The target was integration host factor subunit beta from Spirochaetota: MTLNSLIDKIYQRLFERIKKHEIRWILNFVIEETRAALCAGEEVKLQNLGTFRLNYRKGKKVRHPATGKIHSPPPHHAVCFIPAGSLKKIVRNYKKI

The starting design was a 93-residue minibinder: GKKLLKKIKKIHKKRIKKFKKKYKKLKKKAKKYKKKGNKKKLRKTYRKMRRLILSLIKSNIKTYKILKKNFKKPSHFRQFFIESILEILRIIA

Predicted starting complex, target first:
């Protein structure tokens, strides 16, 4: 599913009451503000979906084979997604036909 | 900050309740005109529904943008307004 196919799906579900470019504008607001929050180190909780946040990662200590010196890669942040409990319940019951 | 967000949440809750009531009435009218085959009144009802939805969403986004400009840490308002927009979408779906 792409953003375009999602817009098409929402457009059909609303019986064409809201135009596609208006649906795109609304969705872009949510996406842009979620990105801005993550770039600022903030969490974004989306009800019934889950929470986006940054996770701080320290590299694993690796012994240099030639010198024996222990080295760690530079620490960095990664984006994490923590599913909501309601979503986990639905997915757990998924049956592929 | 916190007092202002509490006020905004209170106003939003009232606006959502009013929106739900108006939208539900229009949805009933649309269903009625669709069954009767009255295309003119159905189209007019859909237009009213559209205006109601967009007015509420645009008002929320405008309010958020004003608050974002006037406060150094918009995080308290950002979460609330993202959820508000999603709440409106859930109501109309």
């Amino acid at each position: 599913m792409t953003l375009n196919s999602l817009i098409d799906k929402i457009y059909q579900r609303l019986f064409e009451r809201i135009k596609k470019h208006e649906i795109r504008w609304i969705l872009n607001f949510v996406i842009e503000e979620t990105r801005a929050a993550l770039c600022a180190g903030e969490e974004v909780k989306l009800q019934n979906l889950g929470t986006f946040r940054l996770n701080y990662r320290k590299g694993k200590k690796v012994r240099h084979p030639a010198t024996g010196k222990i080295h760690s890669p530079p620490p960095h942040h990664a984006v994490c997604f923590i599913p909501a409990g309601s979503l986990k319940k639905i997915v757990r019951n998924y049956k592929k036909i | 900050g916190k007092k202002l967000l509490k006020k905004i949440k209170k106003i939003h809750k009232k606006r959502i309740k009013k929106f739900k009531k108006k939208y539900k009435k229009l949805k009933k009218k649309a269903k009625k005109y669709k069954k009767k085959g009255n295309k003119k009144k159905l189209r007019k009802t859909y237009r009213k529904m559209r205006r109601l939805i967009l007015s509420l969403i645009k008002s929320n986004i405008k309010t958020y943008k004003i608050l974002k400009k006037n406060f150094k840490k918009p995080s308290h308002f950002r979460q609330f307004f993202i959820e508000s927009i999603l709440e409106i979408l859930r109501i109309i779906a």

The site on the target ran from a helix bearing R13 and L14, through a loop spanning F15 to K19, and along a helix from E22 to A37, ending in the loop and strand residues E42 to Q47. The binder met it mainly with its second and third helices. All structures and outcomes described here were computed by a model and remain experimentally unverified.

## Mutant 1: I61F+E83K+L89K

Binder I61 lay against target W25 and F29, E83 hydrogen-bonded to the backbone of target Q47, and L89 touched target I26. I61F+E83K+L89K was predicted to make the design bind far worse. No reliable complex emerged. Burying a lysine against I26 may have been costly, but the substitutions could not be judged separately.

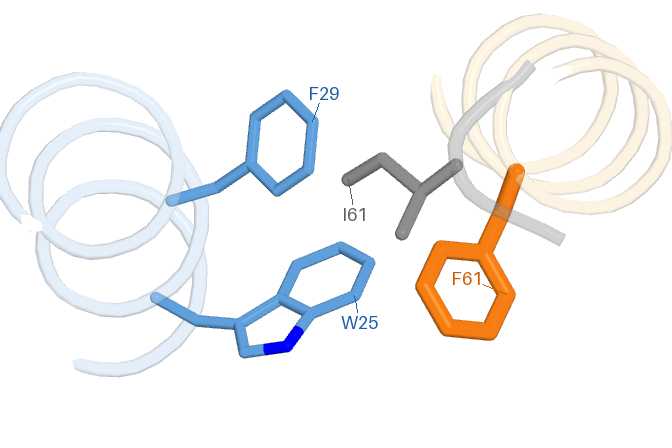
I61F near target W25 and F29, laid onto the earlier pose, with the old side chain gray, the new one orange and target residues blue. Throughout, dashed lines are the polar contacts of just the one model drawn; the text counts only contacts that most of the models share.

## Mutant 2: R78K

Binder R78 rested on target E33, A36 and A37 and formed salt bridges with E33 and E42. The predicted verdict on R78K was a severely impaired binder. The model could not place it with confidence. Positive charge alone was evidently insufficient, perhaps because lysine lacks the reach and broad guanidinium group needed to span both glutamates.

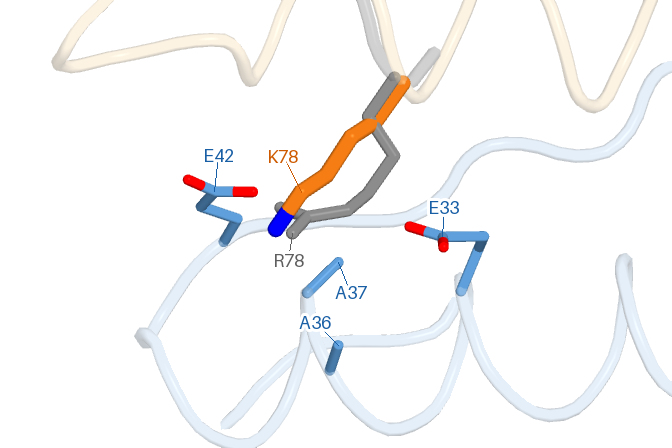
R78K with target E33, A36, A37 and E42.

## Mutant 3: Q79M

Binder Q79 lay against target K45 and hydrogen-bonded to its backbone. The affinity of Q79M was estimated to be lower than that of the current lead, still the starting design. Methionine touched target V44 instead, and the hydrogen bonds from binder Y23 and E83 also disappeared. A nonpolar contact apparently could not replace an amide's bond to the strand.

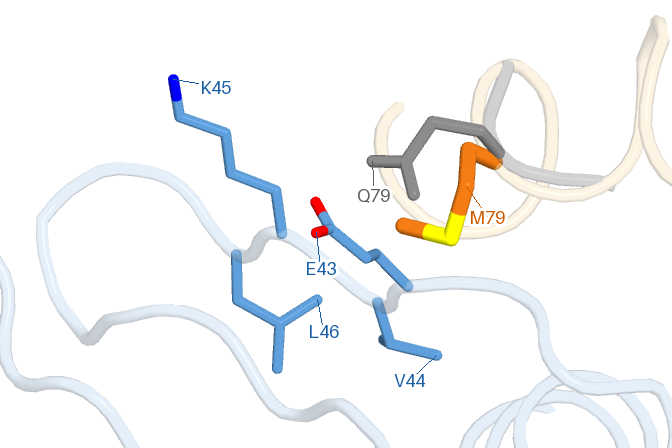
Q79M with target E43, V44, K45 and L46.

## Mutant 4: K68D

Binder K68 formed a salt bridge with target E33. Once K68D was made, the modelled interaction was badly undermined. Aspartate found no stable partner, and binder Y23 lost its hydrogen bond, although R50 gained contacts with the target loop. The substitution probably replaced attraction to E33 with repulsion.

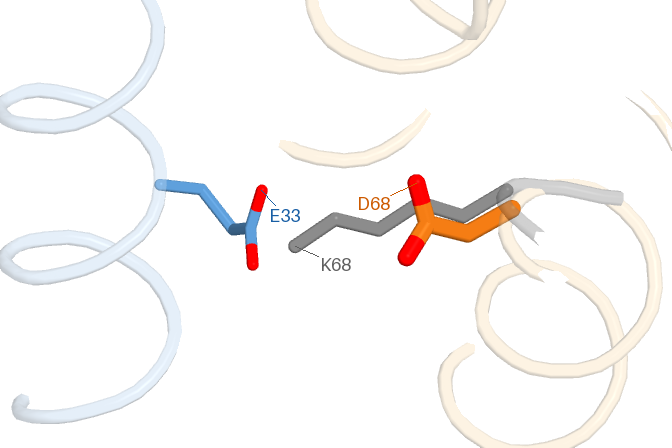
K68D with target E33.

## Mutant 5: I61F+E83Q+I92M

Binder I61 contacted target W25 and F29, E83 the Q47 backbone, and I92 target L14. Predicted binding under I61F+E83Q+I92M was impaired. Q83 bonded to the target K45 backbone and M92 stayed on L14, but F61 touched only F29, and binder K58 also left W25. A rigid ring may have fitted poorly here, though it was not tested alone.

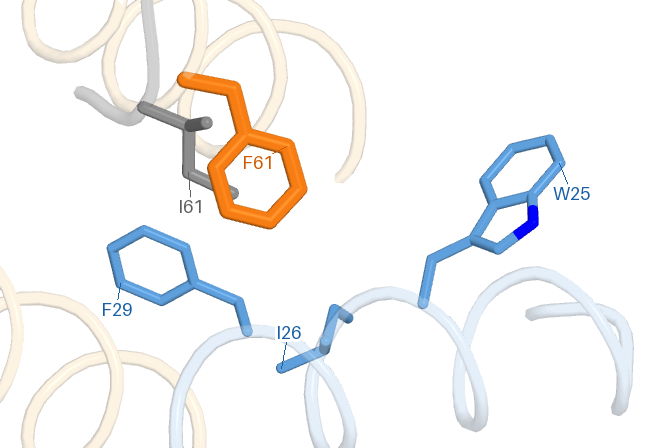
I61F with target W25, I26 and F29.

## Mutant 6: I61K+I82E+I92L

Binder I61 sat on target W25 and F29, I82 on E33, and I92 on L14. I61K+I82E+I92L made computed binding much weaker. The binding mode became uncertain. Plausible causes were a charge on the aromatic patch and an acid beside E33.

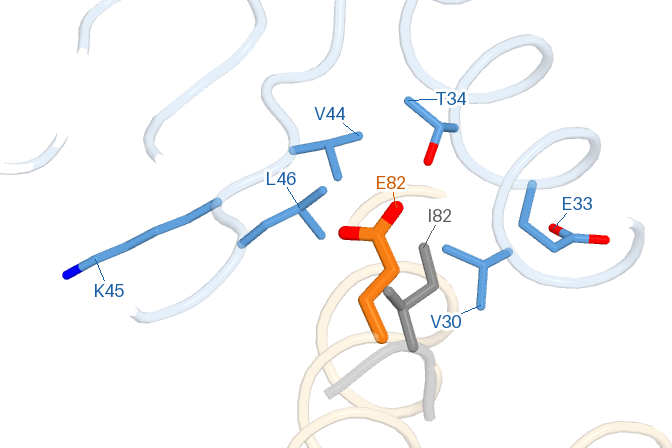
I82E, laid onto the earlier pose, with target V30, E33, T34 and V44 to L46.

## Mutant 7: I61M

Binder I61, in contact with target W25 and F29, was next replaced alone. I61M was predicted to make the design bind better. Methionine kept both aromatic partners. Elsewhere, binder Y46 reached target E16 and I85 reached I26, while I53 and K58 lost their contacts. The flexible side chain may have let the helices settle differently. This mutant became the current lead.

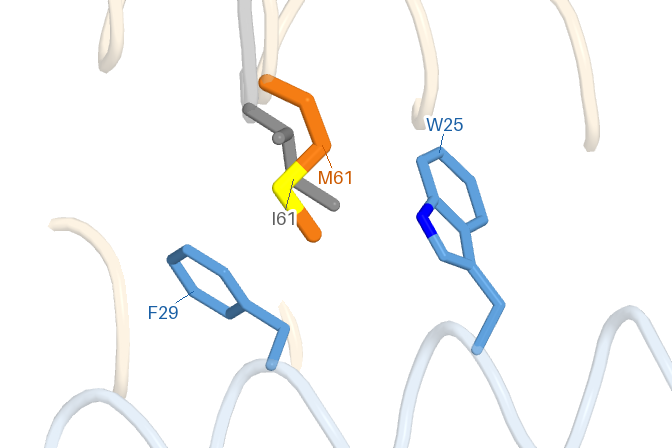
I61M with target W25 and F29.

## Mutant 8: Y46R

Binder Y46 lay across target E16 and R17. The model judged Y46R a greatly impaired binder. Arginine only grazed target F15 and R17. It probably sacrificed the ring's packing while bringing like charges together.

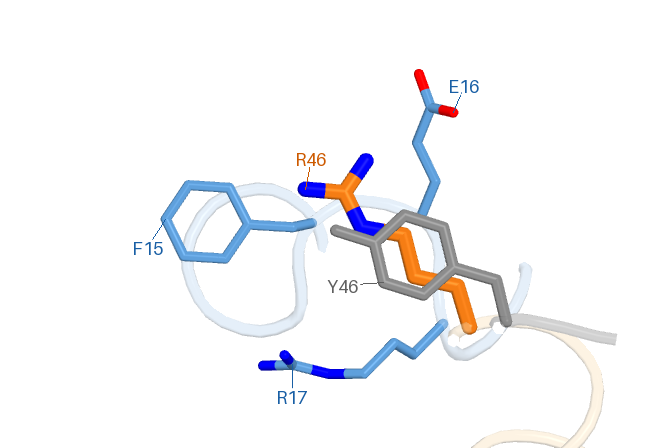
Y46R with target F15, E16 and R17.

## Mutant 9: R50Y+S75A+R78Y

Binder R50 touched target R17 and K19 and paired with E22, S75 touched E42, and R78 bridged E33 and E42. The affinity of R50Y+S75A+R78Y was estimated to be far below that of the current lead. No dependable pose was found. Losing the salt bridges of both arginines was a likely cause.

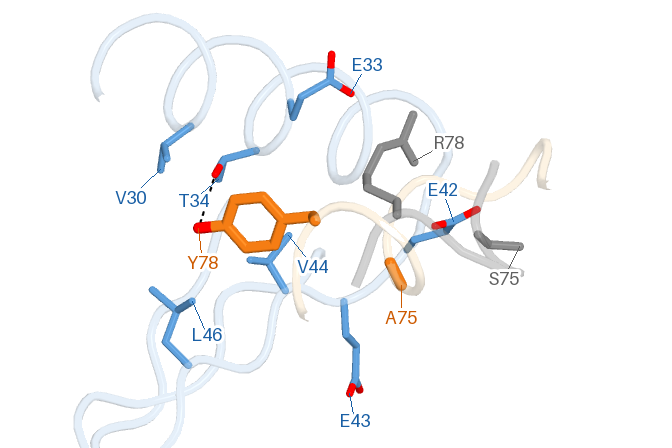
R78Y and S75A with target E33, E42 and neighbouring residues.

## Mutant 10: K68L+I92V+A93D

Binder K68 paired with target E33, I92 touched L14, and A93 brushed R13 and L14. With K68L+I92V+A93D in place, the predicted interaction was greatly weakened. V92 stayed on L14 and D93 formed a salt bridge with R13, but L68 made no lasting contact. As with K68D, losing the pairing with E33 may have been responsible.

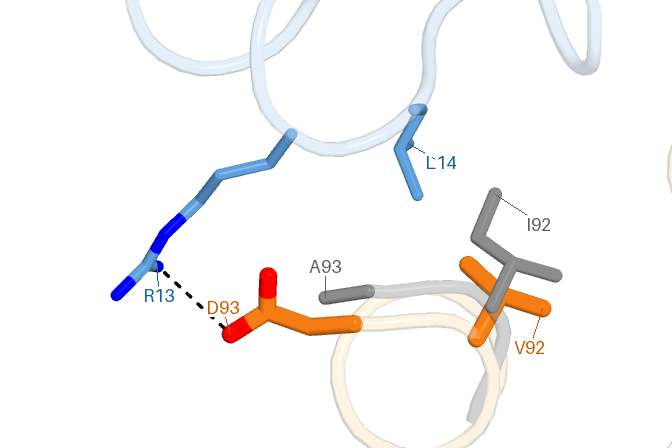
I92V and A93D with target R13 and L14.

## Mutant 11: Y23E

Binder Y23, on the first helix, hydrogen-bonded to target R17. Modelled binding under Y23E was impaired. Despite its complementary charge, glutamate scarcely reached R17, and binder Y46 and I85 lost their contacts with target E16 and I26. The shorter side chain may have been unable to fill the tyrosine's place.

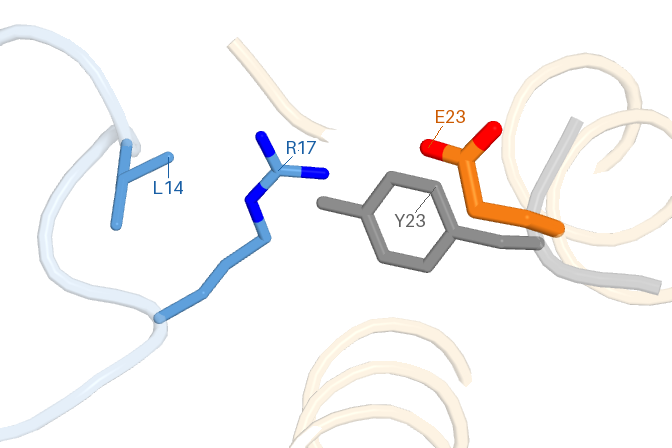
Y23E with target L14 and R17.

## Mutant 12: M49S+R78H+Q79E

Binder M49 rested on target R17, R78 bridged E33 and E42, and Q79 bonded to the K45 backbone. M49S+R78H+Q79E made predicted binding far weaker. The model settled on no convincing complex. Histidine was probably too short and too weakly charged to replace arginine, though the other substitutions may also have contributed.

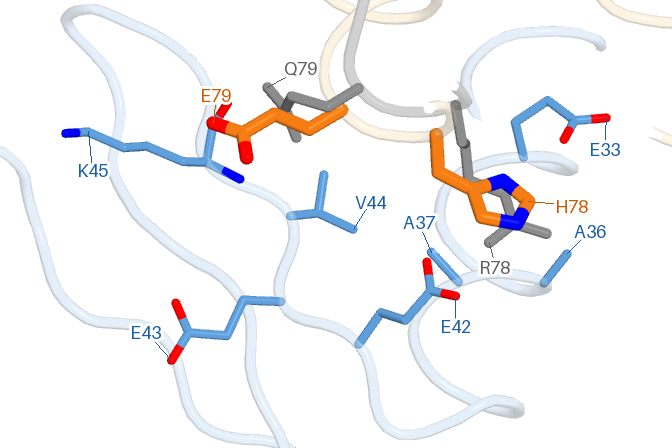
R78H and Q79E with target E33, A36, A37 and E42 to K45.

## Mutant 13: N60T+E83N+A93L

In the current lead, binder N60 had no persistent target contact, E83 only grazed K45, and A93 brushed R13 and L14. N60T+E83N+A93L was predicted to improve binding. T60 and N83 remained largely unengaged, whereas L93 settled against R13 and L14. Binder R50 gained a hydrogen bond to the R17 backbone, while Y23 lost its own and I85 left I26. Added nonpolar packing by leucine was a plausible explanation, but was not isolated. All three substitutions were carried forward with M61.

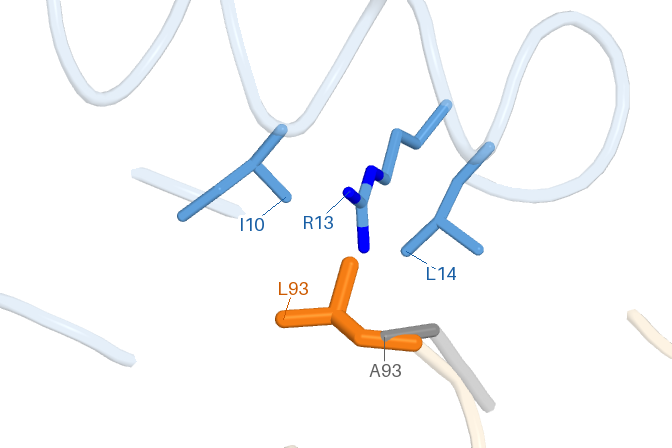
A93L with target I10, R13 and L14.

## Mutant 14: Y46F+I85V+I92V

Binder Y46 covered target E16 and R17, I85 touched F29 and V30, and I92 touched L14. The computed verdict on Y46F+I85V+I92V was an equivalent binder. The smaller residues kept R17, F29 and L14 respectively, and binder Y23 regained its hydrogen bond. Modest trimming seemed tolerable when the ring and nonpolar character remained. The current lead was retained.

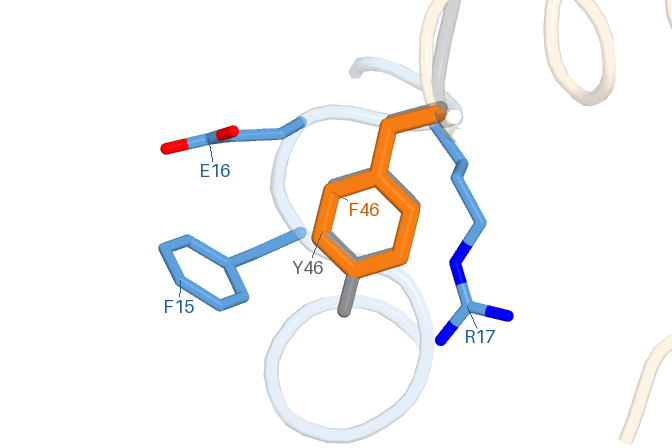
Y46F with target F15, E16 and R17.

## Mutant 15: M61R+R78Y+L89F

Binder M61 lay on target W25 and F29, R78 bridged E33 and E42, and L89 touched I26. The affinity of M61R+R78Y+L89F was estimated to be much lower than that of the current lead. F89 added target L27, but R61 lost F29, and Y78 retained only A36 and A37. Binder K68 also lost its salt bridge. Leaving the target's glutamates unpaired probably contributed.

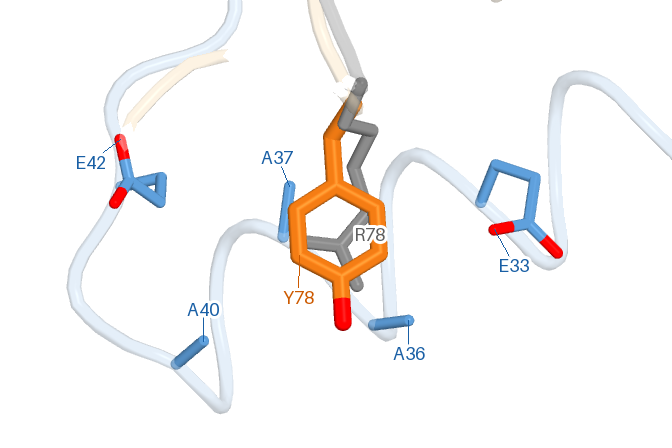
R78Y with target E33, A36, A37, A40 and E42.

## Mutant 16: Y46W+M61I+P74A

Binder Y46 touched target E16 and R17, M61 touched W25 and F29, and P74 skimmed E42. After Y46W+M61I+P74A, the modelled interaction was about as strong as in the current lead. W46 lay against target F15 and R17, I61 kept both aromatic partners, and A74 remained peripheral. Position 46 appeared to accept various aromatic rings. These substitutions were not adopted.

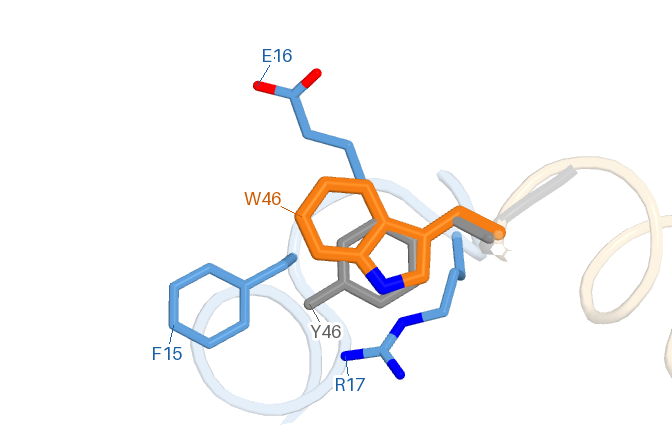
Y46W with target F15, E16 and R17.

## Mutant 17: M61I

Binder M61, against target W25 and F29, was returned to isoleucine alone. Predicted binding under M61I was preserved. Isoleucine held the same partners, and binder I53 and L54 gained target I18, while R50 left K19. Methionine's earlier advantage was not apparent in this background, and the contacts did not explain why. M61 was kept.

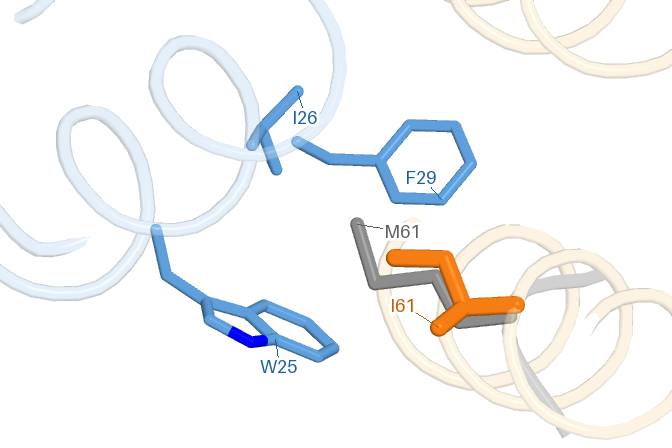
M61I with target W25, I26 and F29.

## The final design and the target's preferences

The best design was mutant 13, which carried N60T+I61M+E83N+A93L relative to the start and was predicted to bind far better, with a confidently modelled interface.

Its sequence was: GKKLLKKIKKIHKKRIKKFKKKYKKLKKKAKKYKKKGNKKKLRKTYRKMRRLILSLIKSTMKTYKILKKNFKKPSHFRQFFINSILEILRIIL

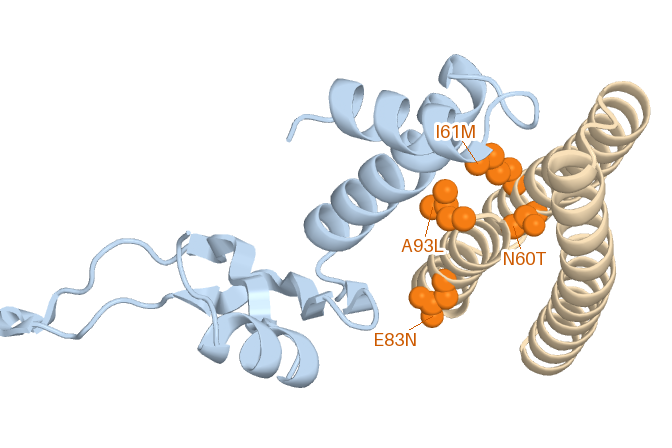
The final complex, with the target pale blue, the binder pale orange and side chains that differ from the start as orange spheres.

The predictions favored arginine at binder position 78 and lysine at 68, facing the acidic patch of target E33 and E42. Even lysine at 78 carried a large predicted penalty. Glutamine at 79, bonded to the target K45 backbone, was preferred to methionine. Binder R50 paired with target E22 and Y64 bonded to E33, although neither was tested alone.

On target W25 and F29, the predictions favored methionine or isoleucine at binder position 61, with nonpolar residues at 57, 85, 86 and 89 covering the surrounding helix face. Beside target R17, they favored an aromatic ring at 46 and tyrosine over glutamate at 23. At target R13 and L14, isoleucine or valine at 92 appeared acceptable, and leucine at 93 belonged to the best combination.

The changes to avoid, according to the model, were loss of the basic residues facing E33, acids near that glutamate, and arginine at 46. Charges at 61 or 89 and phenylalanine at 61 were also suspect, though they appeared only alongside other substitutions.